Scientist: The target is a thioredoxin family protein from Thermodesulfobacteriota, possibly a single domain of it, with this sequence: MKIEVLGSGCKKCEELYENTKTALFELQKDIILEKISDVNYIAKMGVFMTPALVINGNVVSVGKSLSKDEIKTKILEYSKNE

The binder is a nanobody, numbered sequentially along its chain, and it starts as: QVQLVESGGGLVQAGGSLRLSCAASERLSRLEPMGWFRQAPGKEREFVAAIRLSDGTTDYADSVKGRFTISRDNNKNTISLQMNSLKPEDTAVYYCAARLPSPDPDRPNLKIHWGQGTQVTVSS

In silico complex, binder last:
């Protein structure tokens, strides 16, 4: 499973990143989480508003900070595809 | 390497209390988050409580809310789990867990470090 948080340096971006780390800890997931700030990469993913959460190449949220529990739900939903 | 050592487990009657402690080989400021998990025989290990050491935010599994309290002691370099109103269903091996922050904040190592566990047995 590959999880990416697109965007950095804004309040919502940092909140999404921290909430994602907490969600993964509570789910007991030993995975690599990437924080991506490269604007060319973000644009190639079709994301025009940060932050974004990407799970296994799927953009699952754009332009908002999800709660820890919302992120846990998304991770569990998309972990079935791996 | 981070080492986590649990203590404070034991046998207690239902309705009683125990306090678990977890000593870390790294300073608590270098561990984020820390928490407690438990595993009863024949069951999967489950989340119990966590503390985000950067801001003190705590979270609890629904089954322990109002009965268990996670706390930190920077002077002793420990976290603790105060367990009140214990039930036989709380019988499990309790594990301390933590993550080290990555030297590269954009690529954190999310590997969870586990203690050896401490047995908690609640008799009826």
């Amino acid at each position: 499973m590959k999880i990416e948080v697109l965007g950095s340096g804004c309040k919502k971006c940092e909140e999404l990143y921290e909430n994602t780390k907490t969600a993964l800890f509570e789910l007991q997931k030993d995975i690599i989480l990437e924080k991506i700030s490269d604007v060319n990469y973000i644009a190639k993913m079709g994301v025009f508003m940060t932050p974004a959460l990407v799970i296994n190449g799927n953009v699952v949220s754009v332009g908002k900070s999800l709660s820890k529990d919302e992120i846990k739900t998304k991770i569990l939903e998309y972990s079935k595809n791996e | 390497q981070v080492q986590l050592v649990e203590s404070g487990g034991g046998l207690v009657q239902a309705g009683g209390s125990l306090r678990l402690s977890c000593a870390a080989s790294e300073r608590l400021s270098r561990l984020e988050p820390m928490g407690w998990f438990r595993q009863a025989p024949g069951k999967e290990r489950e989340f119990v409580a966590a503390i985000r050491l950067s801001d003190g935010t705590t979270d609890y599994a629904d089954s322990v809310k109002g009965r268990f309290t996670i706390s930190r002691d920077n002077n002793k370099n420990t976290i603790s789990l105060q367990m009140n109103s214990l039930k036989p269903e709380d019988t499990a091996v309790y594990y301390c867990a933590a993550r080290l922050p990555s030297p590269d904040p954009d690529r954190p190592n999310l590997k969870i470090h586990w203690g050896q566990g401490t047995q908690v047995t609640v008799s009826s």

Where does it sit?

Colleague: Against a target helix that includes Tyr17 through Glu26, the following loop, and the strand from Ile32 to Lys35. All structures and binding outcomes here are computed predictions, not measurements.

Scientist: Take Ala98Ile, in CDR3, where the alanine grazes target Phe25. How does it compare with the start?

Colleague: It is predicted to be tolerated, with no gain. Isoleucine also only grazes the ring, so the extra bulk seems to add little. The start remains the working design.

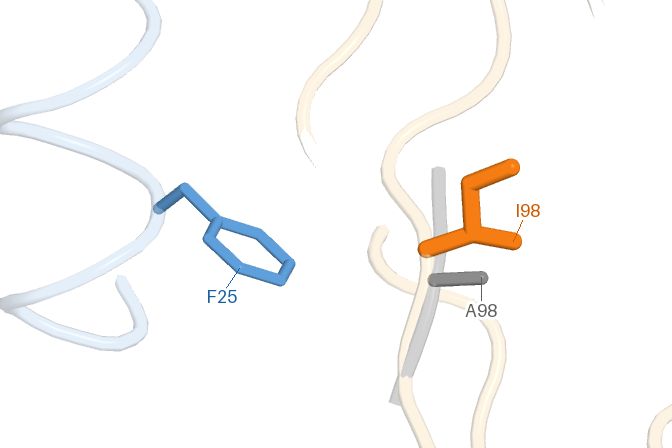
Ala98Ile beside target Phe25, with the old side chain gray, the new one orange and target residues blue. Dashes in these pictures mark polar contacts in a single prediction; the description keeps to bonds found in a majority of the models.

Scientist: And Ile112Val? This CDR3 isoleucine rests against target Phe25 and Gln28, and its backbone hydrogen-bonds to Asp30.

Colleague: That swap is expected to reduce affinity and is dropped. The variant has no reliable pose, so I can only suggest that valine is too short to fill the space.

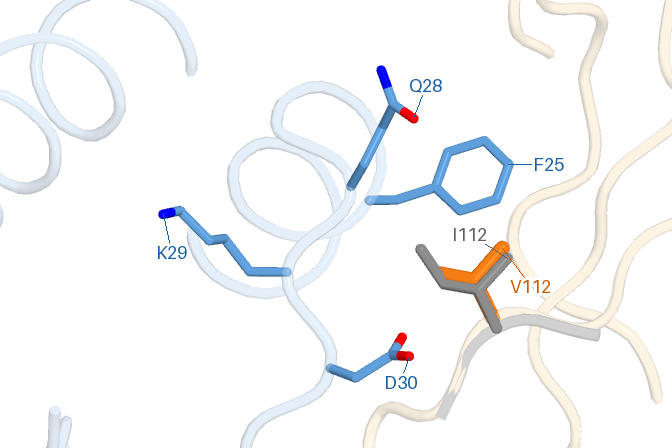
Ile112Val with target Phe25, Gln28, Lys29 and Asp30.

Scientist: What about Lys111Asn, next door? The lysine only brushes target Asp30.

Colleague: The variant is less likely to bind, by the model, so lysine stays. Again the pose is uncertain. Attraction to the aspartate may matter, but so faint a contact doesn't explain the result.

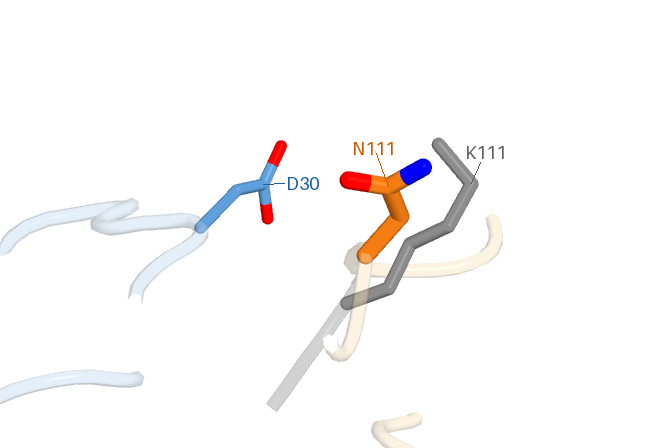
Lys111Asn near target Asp30.

Scientist: Pro108Thr changes a CDR3 proline that lies against target Leu33. What happens?

Colleague: It is predicted to be advantageous and becomes the working design. Threonine hydrogen-bonds to target Tyr17, and its backbone pairs with that of Leu33. Proline has no amide hydrogen to donate, so replacing it probably lets the loop pair with the target's strand.

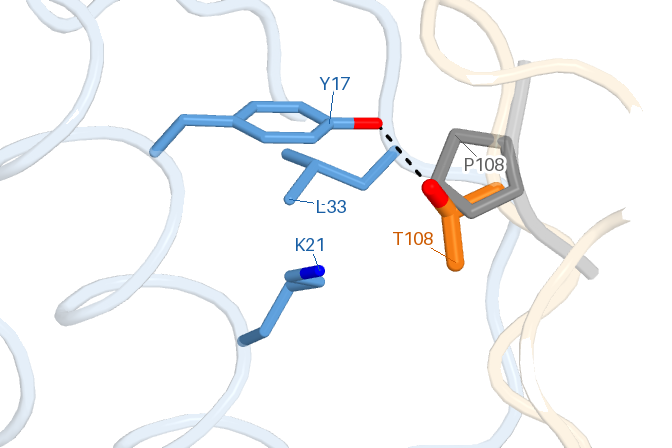
Pro108Thr with target Tyr17, Lys21 and Leu33.

Scientist: Consider Leu53Trp + Asp106Phe. Leu53, in CDR2, has no lasting target contact, while Asp106, in CDR3, makes a backbone hydrogen bond with target Lys35.

Colleague: Together they are expected to enhance affinity, and both are kept. Trp53 has no lasting contact either. Phe106 retains the backbone bond and also leans against Lys35. A ring along the lysine's greasy stem is a plausible benefit, but neither swap is tested alone.

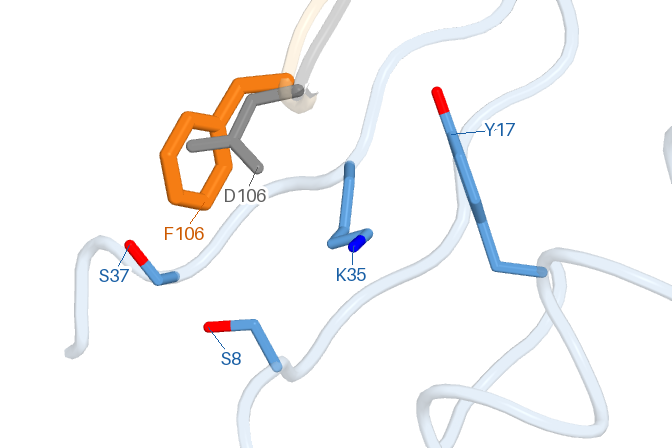
Asp106Phe with target Ser8, Tyr17, Lys35 and Ser37.

Scientist: How does Pro33Lys fare? That CDR1 proline sits against target Phe25.

Colleague: The variant is far more likely to bind, by the model, and takes over as the working design. Lysine still contacts Phe25 and adds a hydrogen bond to target Thr22. Its long stem and polar tip appear to suit both neighbors, even though binder Leu110 loses some packing.

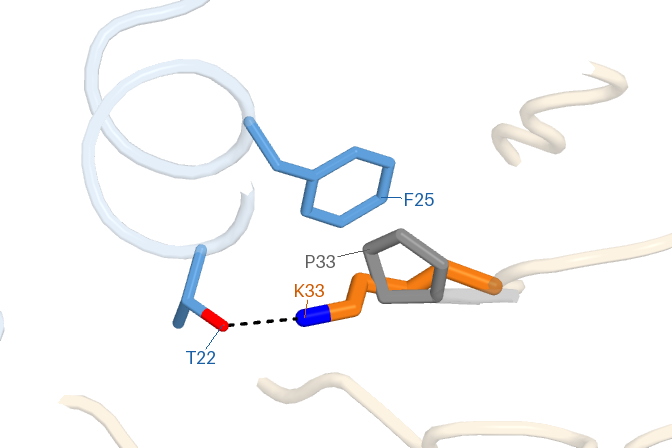
Pro33Lys with target Thr22 and Phe25.

Scientist: Also in CDR1, what of Leu31Ile? The leucine makes no consistent contact with the target.

Colleague: Predicted affinity is essentially unchanged, so leucine stays. Isoleucine makes no consistent contact either, and the shifts elsewhere bring no net benefit.

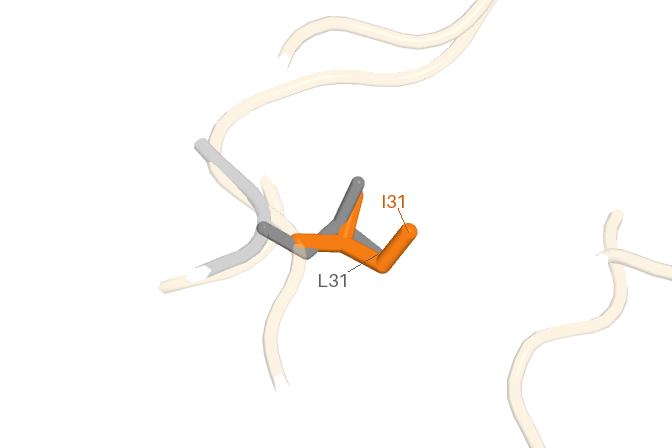
Leu31Ile, with no target residue close enough to draw.

Scientist: Now Ala50Met + Thr108Ser. Ala50, in CDR2, touches target Phe25, and Thr108 bonds to Tyr17 and the Leu33 backbone.

Colleague: This pair is predicted to be advantageous and joins the working design. Methionine contacts Phe25, while serine keeps threonine's bonds and adds one from its backbone to Tyr17. Binder Lys33 also gains a salt bridge to target Glu18. Fuller coverage of the ring or a closer-fitting loop could be responsible, but the two can't be separated.

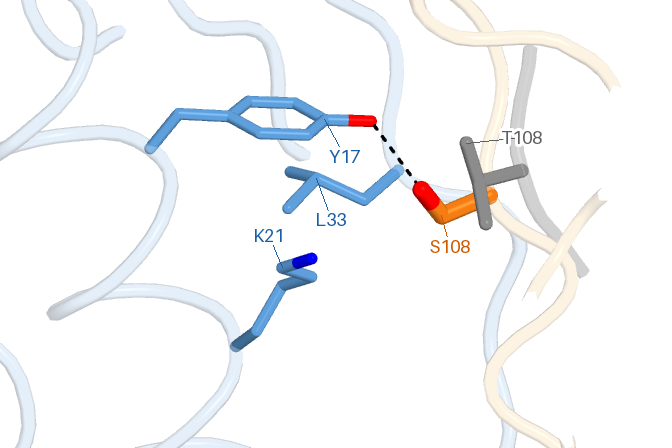
Thr108Ser with target Tyr17, Lys21 and Leu33.

Scientist: What does Ala97Lys do? This alanine, at the base of CDR3, now just skims target Phe25.

Colleague: It is predicted to be damaging and is discarded. Lysine lies against Phe25 and hydrogen-bonds to its backbone, but binder Leu110 loses target Lys21 and Leu24, and Pro105 loses its bond to target Lys35. The long, charged side chain may push CDR3 out of place.

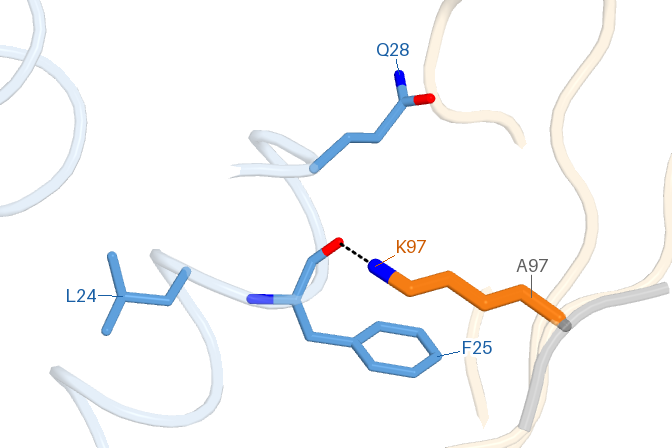
Ala97Lys with target Leu24, Phe25 and Gln28.

Scientist: Take Arg107Tyr + Ser108Pro. Arg107, in CDR3, touches target Ile32 and forms a salt bridge with Glu34. Ser108 bonds to Tyr17 and Leu33.

Colleague: The model makes this variant less likely to bind, so neither swap is kept. Both positions lose steady contact, and the neighboring backbone bonds to target Lys35 disappear. Proline probably interrupts the strand pairing, though losing the salt bridge may contribute too.

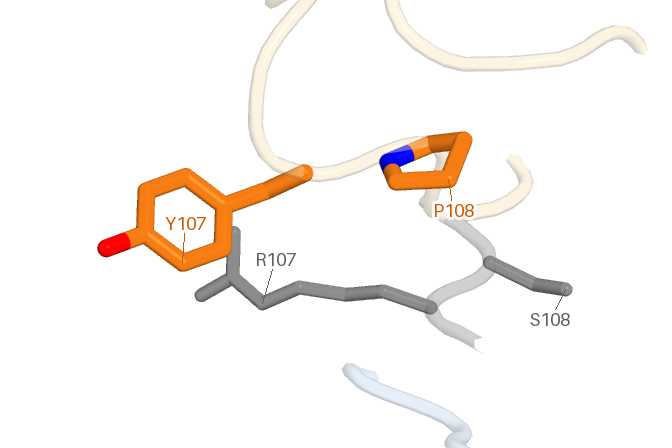
Arg107Tyr + Ser108Pro, with the old binder overlaid on the new pose and no target residue close enough to draw.

Scientist: And Asn109Asp? That CDR3 asparagine has only glancing contact with target Ile31 and Ile32.

Colleague: The swap is predicted to be tolerated, without improvement, and asparagine stays. Aspartate settles against Ile32, which offers its charge no partner, so presumably there is little to gain.

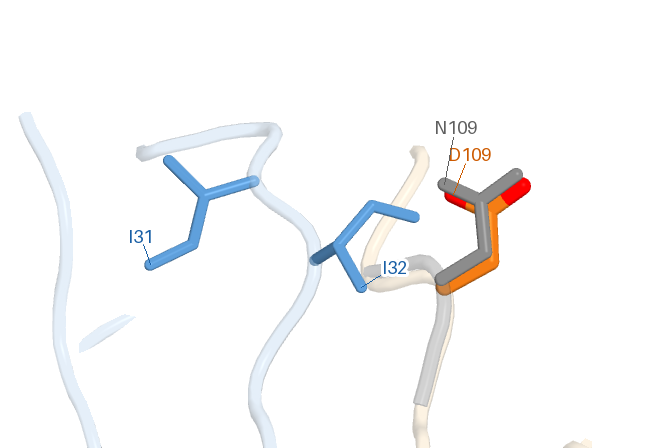
Asn109Asp with target Ile31 and Ile32.

Scientist: What about Ser108Ala + Asn109Gln, at the serine bonded to target Tyr17 and Leu33 and the asparagine skimming the two isoleucines?

Colleague: Expected affinity is about the same, and the working design stands. Gln109 still only skims them. Ala108 loses the bonds to Tyr17 but keeps the backbone pairing with Leu33, which suggests that the pairing matters more than the hydroxyl.

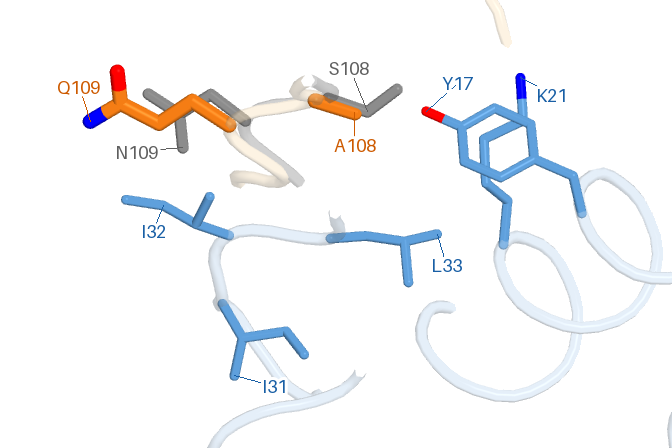
Ser108Ala + Asn109Gln with target Tyr17, Lys21, Ile31, Ile32 and Leu33.

Scientist: Consider Pro105Gly + Leu110Phe, both in CDR3. Pro105's backbone bonds to target Lys35. Leu110 nestles among target Lys21, Leu24, Ile31 and Leu33, and pairs with the Ile31 backbone.

Colleague: They are expected to reduce affinity sharply and are rejected. Glycine has no stable contact, Phe110 merely brushes target Asp30 and Ile31, and binder Phe106 lets go of Lys35. The ring may not fit leucine's hollow, glycine may loosen the loop, or both.

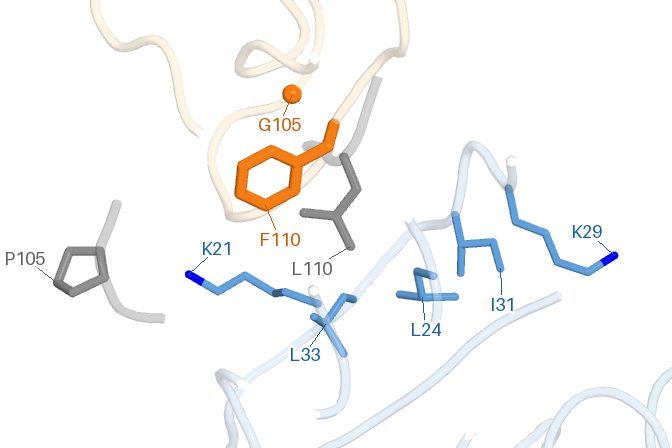
Pro105Gly + Leu110Phe with target Lys21, Leu24, Lys29, Ile31 and Leu33.

Scientist: How about Lys33Tyr? The binder's lysine forms a salt bridge with target Glu18 and lies against Thr22 and Phe25.

Colleague: It is predicted to be damaging, so lysine remains. Tyrosine hydrogen-bonds to Glu18 and Thr22 and touches target Lys21, Thr22 and Phe25, but the salt bridge is gone, as is binder Arg52's packing against Glu18. A flexible, positive side chain seems to suit this spot better than a neutral ring, despite the ring's wider contact.

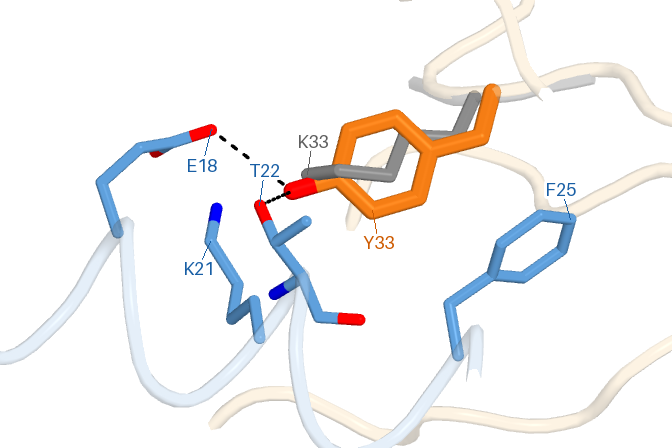
Lys33Tyr with target Glu18, Lys21, Thr22 and Phe25.

Scientist: And Asp59Tyr, in CDR2? The aspartate forms a salt bridge with target Lys68 but sits near the like charge of Glu26.

Colleague: This one is predicted to be tolerated, though no better, and isn't adopted. Tyrosine rests against target Thr22 and Lys68. The new packing and the relief from repulsion may roughly offset the lost salt bridge.

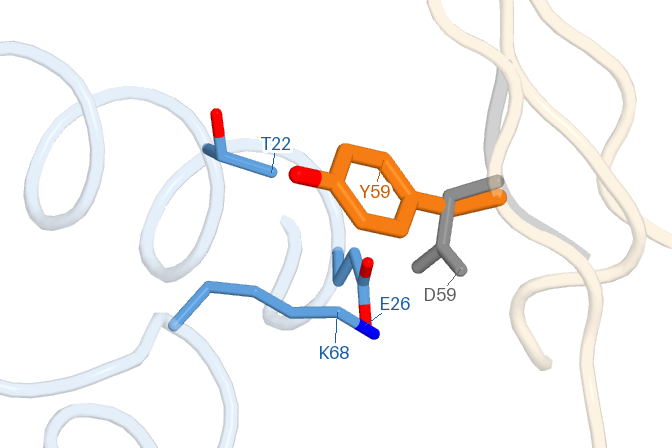
Asp59Tyr with target Thr22, Glu26 and Lys68.

Scientist: What happens with Glu32Leu + Arg107Glu? Binder Glu32, in CDR1, is near the like charge of target Glu18, while Arg107 touches target Ile32 and pairs with Glu34.

Colleague: The variant is much less likely to bind, by the model, and is set aside. The nanobody takes a different pose, with Leu32 against target Gln28 and Glu107 against Leu27 and Gln28. Repulsion between Glu107 and target Glu34 could drive the move, but the leucine's part is unresolved.

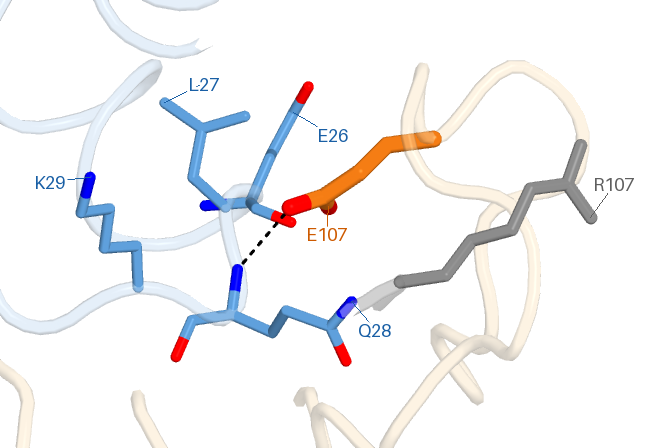
Arg107Glu with target Glu26, Leu27, Gln28 and Lys29, the old binder overlaid on the new pose.

Scientist: Which design comes out best overall?

Colleague: The one carrying Pro33Lys + Ala50Met + Leu53Trp + Asp106Phe + Pro108Ser. It is predicted to be far more likely to bind than the start, and its modelled interface is confident. Its sequence is: QVQLVESGGGLVQAGGSLRLSCAASERLSRLEKMGWFRQAPGKEREFVAMIRWSDGTTDYADSVKGRFTISRDNNKNTISLQMNSLKPEDTAVYYCAARLPSPDPFRSNLKIHWGQGTQVTVSS

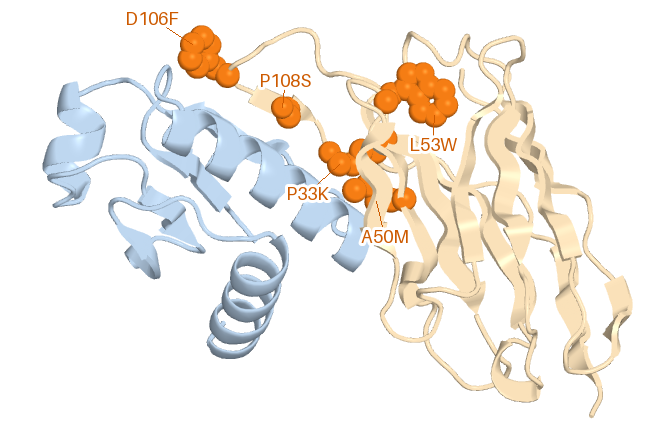
The whole final complex, with the target pale blue, the binder pale orange and side chains that differ from the start as orange spheres.

Scientist: So what does this target want from a binder?

Colleague: The predictions favor surrounding target Phe25 with hydrophobic surface, here from binder Phe37, Met50, Ile112 and the stems of Lys33 and Arg99, while framework Arg45 and Trp114 meet target Gln28. They favor positive side chains facing the target's acids: Lys33 and Arg52 at Glu18, and Arg107 at Glu34.

They also favor a CDR3 that pairs with the target's strand through the backbone of binder positions 106, 108 and 110. Position 108 suits a small residue with a free amide hydrogen, and Leu110 fills the hollow between helix and strand. Binder positions 31, 59, 98 and 109 accept the swaps tried.

The predictions argue against proline at binder position 108, tyrosine at 33, lysine at 97, valine at 112 and asparagine at 111. Replacing Pro105, Arg107 or Leu110 also looks risky, although that evidence comes only from paired swaps.